Designing a nanobody against a Ruoffia acetyltransferase

The site on this GNAT family N-acetyltransferase from Ruoffia mixes acidic side chains with aromatic and aliphatic ones across helices, strands and loops. A binder must cover the nonpolar surface without stripping water from carboxylates and leaving them unpartnered. All structures and binding effects described here are computed predictions, not measurements.

Target sequence: MLINLVDKDPDVIKAVADLWLTVNLEVHDFVDPAYWTSHYDDVLSAFHEANMVLYQEDNRLLGFVGMTGDYIAGIFIEKESRHRGIGSQLLTYLKSQHKSLTLSVYSRNSQAIQFYKRHGFQFIEECLDEETQEREWLMTWTTT

Starting nanobody: EVQLVESGGGLVQAGGSLRLSCVASGITSSNSFMAWYRQPPGNERDWVATIGRRYTNYADSVKGRFTVSRDNAKNTLYLQMNSLEPEDTATYYCWDFKRFIWGQGTLVTVSS

A model of the two together, with the target as the first chain:
Amino acid sequence: MLINLVDKDPDVIKAVADLWLTVNLEVHDFVDPAYWTSHYDDVLSAFHEANMVLYQEDNRLLGFVGMTGDYIAGIFIEKESRHRGIGSQLLTYLKSQHKSLTLSVYSRNSQAIQFYKRHGFQFIEECLDEETQEREWLMTWTTT
Amino acid sequence: EVQLVESGGGLVQAGGSLRLSCVASGITSSNSFMAWYRQPPGNERDWVATIGRRYTNYADSVKGRFTVSRDNAKNTLYLQMNSLEPEDTATYYCWDFKRFIWGQGTLVTVSS
């Protein structure tokens, strides 16, 4: 069930931040784990101000997407809930609400890149992420 | 340690202009996404503009009046605000997506 997070309940924000950390530690294991853990408190604070769409079942958080404007800060899906189309549902919902969407994705995350390509995102440019020393792709989708 | 420092706020009459600056210590990257947000008195923080490499976007309420830009040599993010209206009154913050940090804010007051 998709939920726009309007009421910034601290327990919900904490669950979102915990999922953000868990997914990044697993999926972006080519980045020093200390990078993710050292940012947890700042991310928790930032999510208090972020626009988020949650995917929940039986009051359990299975995934979410964080937004600032039409920039996707990330799509995060619980490991056991992947391959159930949750990411596609979140992204389809965002496309219904926005004329364009933009994101950055690490070039080494080939599964995410293929997912965004299947959803009509196009490569714009590659840049170096100086904090992690990993290359990133800027990708964009625009409604027709 | 990384810090963002906003400046350029102040009191201005409706129809006037201001240019806000956000200086980033220790950050030198044209690749970073940065944003301007604003918090009107008694309200939540609202998104204003986002800038990345070859990317800019604006909230509908400021399109055509505000321009975001940056000078990578000076590690500085700018917000040029023209045709200011009383509803633009807010504390303006810059945000760094990669470092997950906010600046301290700079107050803009637009009088009618």

Numbering is sequential along each chain rather than by an antibody scheme. Residues belong to the nanobody unless assigned to the target. Each mutant is built from, and compared with, the best design so far, called the working design.

1. The first mutant has lysine in place of both Arg53 and Tyr55 in CDR2, and phenylalanine in place of Ile101 in CDR3. Arg53 forms a salt bridge with target Glu125, Tyr55 hydrogen-bonds to target Asp70 and lies against its Thr102, and Ile101 grazes its Asp42. The predicted strength of binding shrinks. No reliable pose emerges, so the cause cannot be traced.

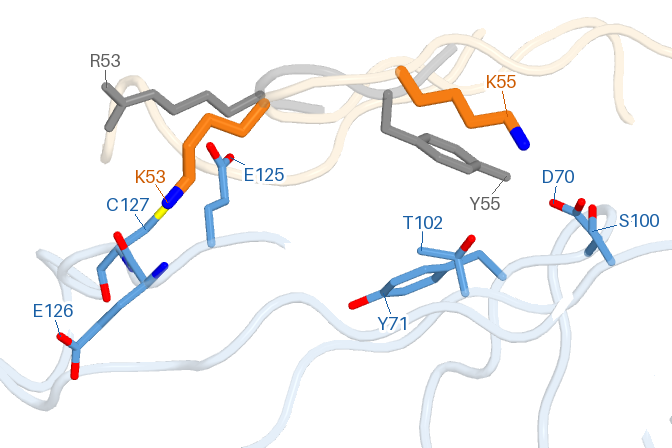
Lysines 53 and 55, laid onto the earlier pose near target Asp70, Thr102 and Glu125, with old side chains gray, new ones orange and target residues blue. These views use one predicted model apiece and draw its polar contacts as dashes; some don't hold up in repeat predictions, and the text doesn't count them.

2. Leucine stands in place of both Tyr55 and Arg99, the CDR3 residue that forms a salt bridge with target Glu131. Predicted binding goes down. The pose is uncertain, but leucine can supply neither the tyrosine's hydrogen bond nor the arginine's charge.

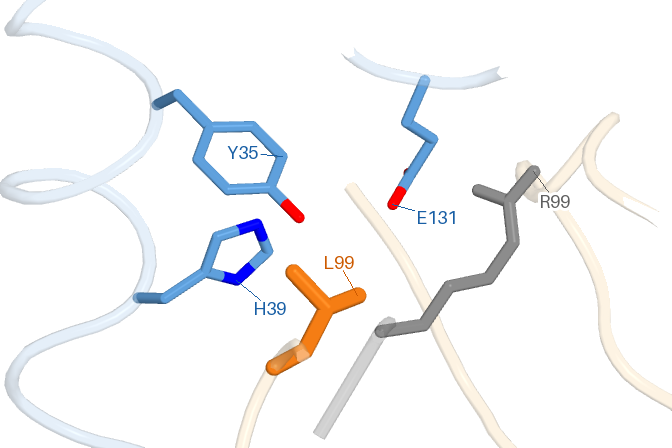
Leucine in place of Arg99, with target Tyr35, His39 and Glu131.

3. Aspartate goes in place of Asn57, a CDR2 hydrogen-bond partner of target Asp70, and tryptophan in place of Arg99. With these applied, binding is expected to be reduced. The model again settles on no clear pose. Both mutations make the nanobody less positive beside a target carboxylate, which plausibly hurts.

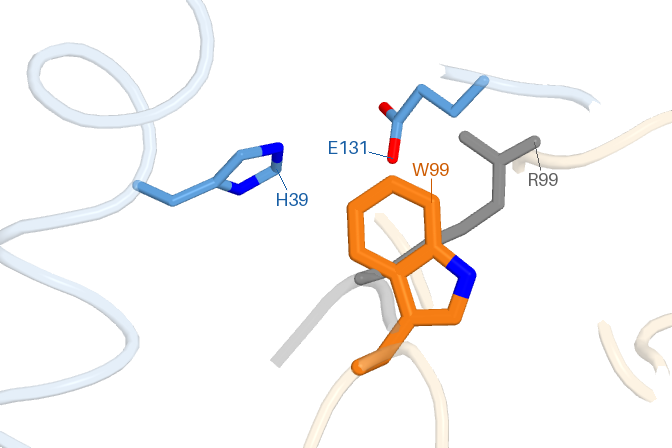
Tryptophan in place of Arg99, with target His39 and Glu131.

4. Tyrosine in place of Arg53 and lysine in place of Arg99 alter the partners of target Glu125 and Glu131, respectively. This mutant is predicted to bind more favorably and becomes the working design. Tyr53 gives up its salt bridge to rest on target Cys127, while Lys99 keeps its own. Phe97 and Phe100 also reach target Ala73 and Trp20, respectively, so added packing may outweigh the lost ion pair.

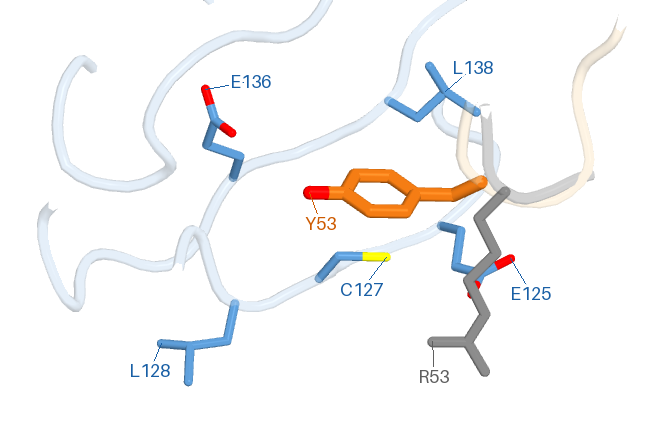
Tyrosine in place of Arg53, with target Glu125, Cys127 and Leu128.

5. Glutamine is put in place of Asn57, beside target Asp70, and glycine in place of Phe97, a CDR3 residue lying on target Thr68 and Ala73. The computed strength of binding falls. Gln57 hydrogen-bonds to target Asp70 and Ser100, but Gly97 makes no lasting contact, and the Lys98 backbone loses its bond to target Tyr35. Removing the ring and loosening the loop is the likelier cost.

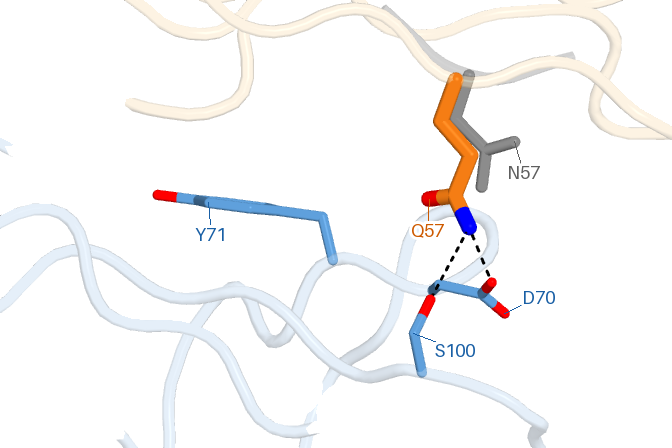
Glutamine in place of Asn57, with target Asp70, Tyr71 and Ser100.

6. This mutant has valine in place of Asn31 in CDR1 and histidine in place of Phe100 in CDR3. Asn31 only brushes target Leu128 and Glu130, whereas Phe100 nestles among target Trp20, Tyr35, His39 and Val43. Predicted binding goes down sharply. There is no dependable pose, though a polar imidazole may suit that largely hydrophobic pocket poorly.

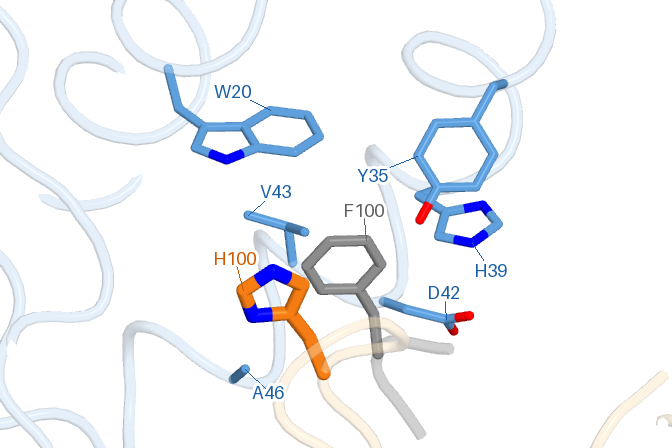
Histidine in place of Phe100, with target Trp20, Tyr35, His39 and Val43.

7. Arginine goes in place of Ser29, which skims target Glu130 from CDR1, and tyrosine in place of Arg54, which pairs with target Glu125 from CDR2. With these applied, modelled binding is reduced. Without a trustworthy pose the reason stays open, but offering a cation to a nearby acid is evidently no guarantee of improvement.

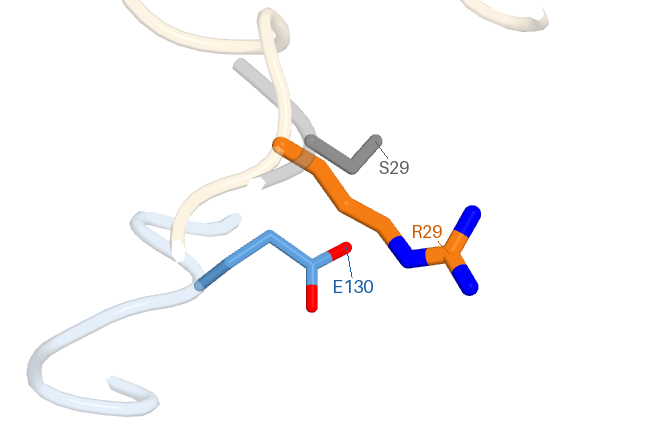
Arginine in place of Ser29, with target Glu130.

8. Leucine in place of Phe33 changes a CDR1 contact with target Tyr71 and Leu138, and proline in place of Phe100 removes the ring from the helical pocket. In simulations of the complex, this mutant is predicted to bind more favorably, and both mutations are carried forward. The pose shifts: Leu33 keeps the same partners, Pro100 touches target Ala46, and the backbones of Tyr53 and Arg54 hydrogen-bond to target Glu125. The gain may reflect this new seating more than either side chain.

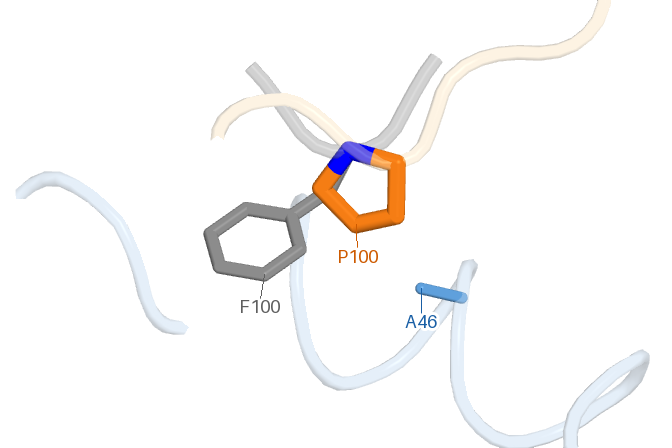
Proline in place of Phe100 near target Ala46, with the earlier nanobody laid onto the mutant's pose.

9. Tryptophan stands in place of both Ser29 and Phe97, and phenylalanine in place of Tyr53. Ser29 lies at the edge of target Leu128 and Glu130, Phe97 presses on its Thr68 and Tyr71, and the Tyr53 backbone bonds to its Glu125. The predicted strength of binding shrinks greatly. No convincing pose is found; crowding by the bulky indoles is one possible cause.

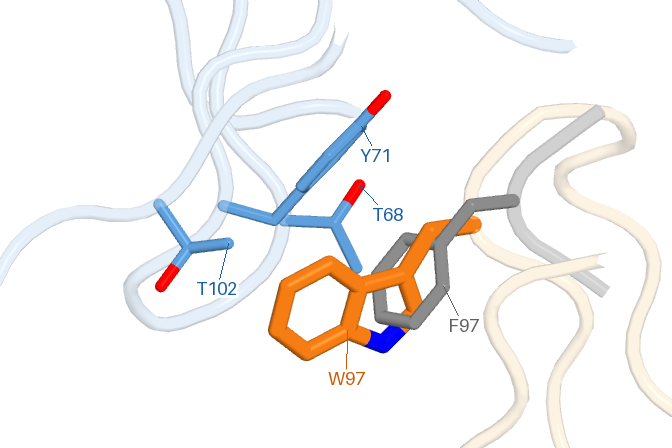
Tryptophan in place of Phe97, with target Thr68, Tyr71 and Thr102.

10. Tryptophan goes in place of Tyr55, now resting on target Ile124 and Leu138, and arginine in place of Ile101, which has no lasting contact. Predicted binding goes up, giving a new working design. Trp55 keeps the tyrosine's contacts, Arg101 finds no steady partner, and Trp102 loses a hydrogen bond to target Glu49. These contacts do not explain the gain.

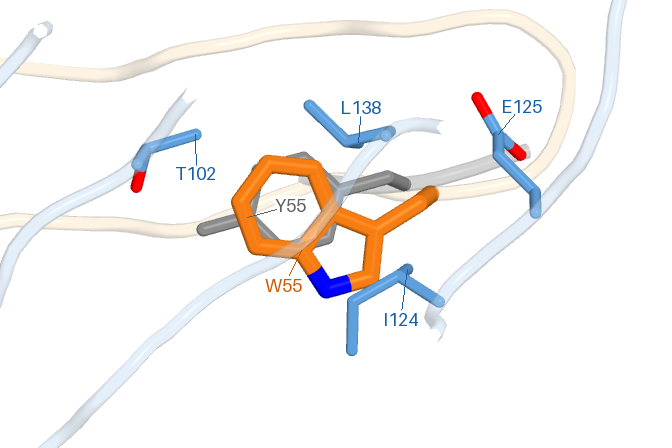
Tryptophan in place of Tyr55, with target Thr102, Ile124, Glu125 and Leu138.

11. Arginine is put in place of Lys98, whose charge pairs with target Asp129 and Glu136, and phenylalanine in place of Pro100, next to target Ala46. With these applied, binding is expected to be reduced. Arg98 keeps both salt bridges, and Phe100 touches target Val43 and Ala46 without regaining its earlier pocket. No lost contact accounts for the decline.

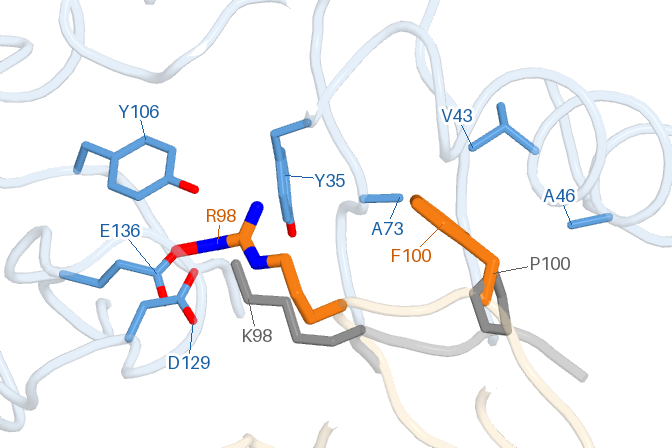
Arginine in place of Lys98 and phenylalanine in place of Pro100, with target Val43, Ala46, Asp129 and Glu136.

12. Serine in place of Arg54, whose backbone bonds to target Glu125, accompanies phenylalanine in place of Pro100. This mutant is predicted to bind less favorably than the working design. Ser54 adds a side-chain hydrogen bond to target Glu125, but Phe100 again reaches only target Val43 and Ala46. This pose may not accommodate the ring well.

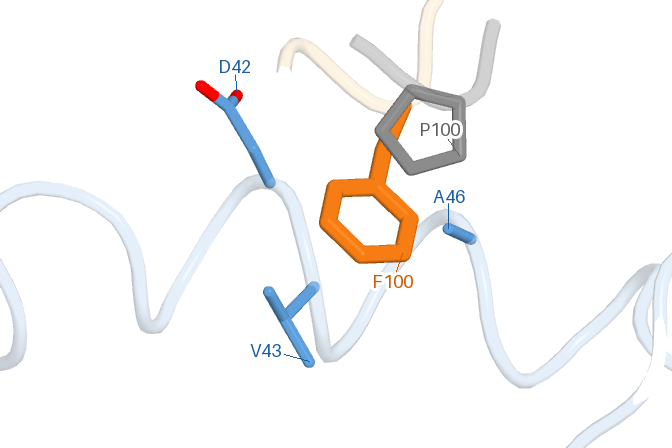
Phenylalanine in place of Pro100, with target Asp42, Val43 and Ala46.

13. Serine in place of Arg54 and phenylalanine in place of Pro100 are now joined by valine in place of Gly52, a CDR2 residue scarcely touching target Glu125. The predicted strength of binding grows greatly, and all three are kept. The pose shifts, setting Val52 on target Tyr71, which Leu33 no longer packs against, and returning Phe100 to target Trp20, Tyr35, His39 and Val43. Only valine distinguishes this mutant from the previous one, so it makes the difference in this background, probably by favoring a pose in which the ring fits.

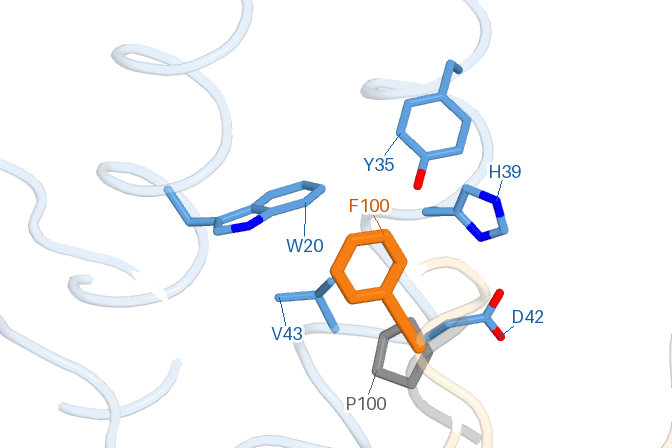
Phenylalanine in place of Pro100 among target Trp20, Tyr35, His39 and Val43, with the earlier nanobody laid onto the mutant's pose.

14. This mutant has asparagine in place of Tyr53, glutamine in place of Phe97 and tyrosine in place of Phe100. Tyr53 covers target Cys127 and Leu128 and bonds to its Glu136, Phe97 covers target Thr68, Tyr71 and Ala73, and Phe100 fills the pocket. Predicted binding goes down steeply. The new side chains hydrogen-bond to target Glu125, Thr68 and Trp20, respectively, but much packing disappears, including that of Val52. Polar bonds apparently fail to repay the loss.

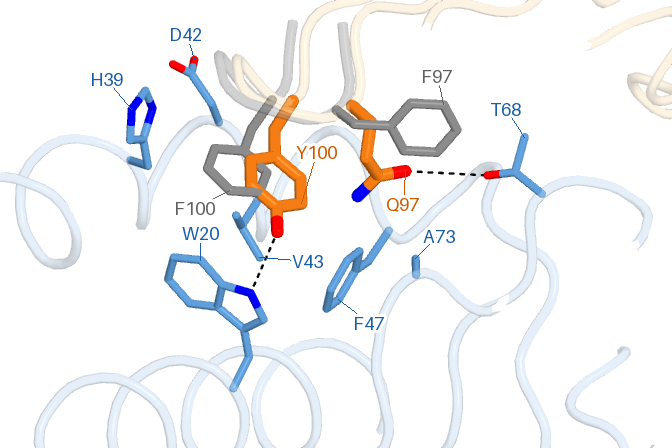
Glutamine in place of Phe97 and tyrosine in place of Phe100, with target Trp20, Val43, Thr68 and Ala73.

15. Phenylalanine goes in place of Leu33, now only grazing target Tyr71, Ser104 and Glu136, and threonine in place of Phe97. With these applied, computed binding is reduced. Phe33 remains peripheral, while Thr97 bonds to target Thr68 and touches its Tyr71 but misses its Ala73. Hydrogen bonds rearrange elsewhere, and the smaller side chain probably fills this space less well.

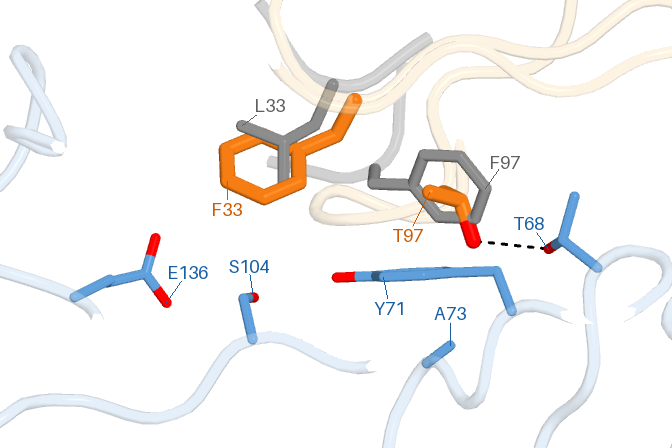
Threonine in place of Phe97 and phenylalanine in place of Leu33, with target Thr68, Tyr71, Ala73 and Glu136.

16. Arginine stands in place of Lys99 and lysine in place of Arg101, which in this pose pair with target Glu131 and Asp42, respectively. In simulations of the complex, this mutant is predicted to bind about as favorably as the working design, which is retained. Both salt bridges survive, suggesting that charge matters more here than the choice of cation.

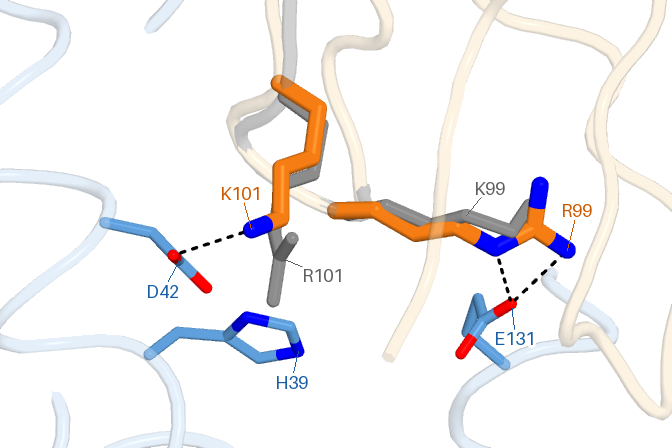
Arginine in place of Lys99 and lysine in place of Arg101, with target His39, Asp42 and Glu131.

The best design overall is mutant 13, predicted to bind far better than the start and with a confidently modelled interface. It carries Leu33, Val52, Tyr53, Ser54, Trp55, Lys99 and Arg101, with the original Phe100 restored.

Final sequence: EVQLVESGGGLVQAGGSLRLSCVASGITSSNSLMAWYRQPPGNERDWVATIVYSWTNYADSVKGRFTVSRDNAKNTLYLQMNSLEPEDTATYYCWDFKKFRWGQGTLVTVSS

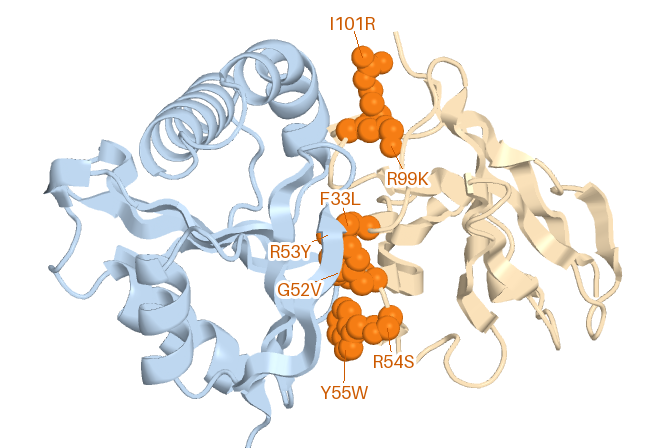
The final complex, with the target pale blue, the nanobody pale orange and side chains that differ from the start as orange spheres.

The predictions favor a nonpolar center bordered by cations. Phe97 covers target Thr68, Tyr71 and Ala73, while Phe100 occupies the helical pocket at target Trp20, an arrangement that in the final background depends on the small, branched Val52 against target Tyr71. Aromatic Tyr53 and Trp55 cover the target's Cys127 and Thr102 regions, and the short polar Ser54 and Asn57 bond to its Glu125 and Asp70. Lys98 pairs with target Asp129 and Glu136, and either lysine or arginine serves at 99 and 101, facing target Glu131 and Asp42. Framework residues Tyr37, Arg45, Trp47 and Trp102 add contacts around target Thr68 and Glu49.

The predictions disfavor mutants with an uncharged residue at 99, a polar ring at 100, or a smaller or larger replacement for Phe97. Those mutations always came with others, so their individual costs remain inferences, and a side chain's value can change with the pose.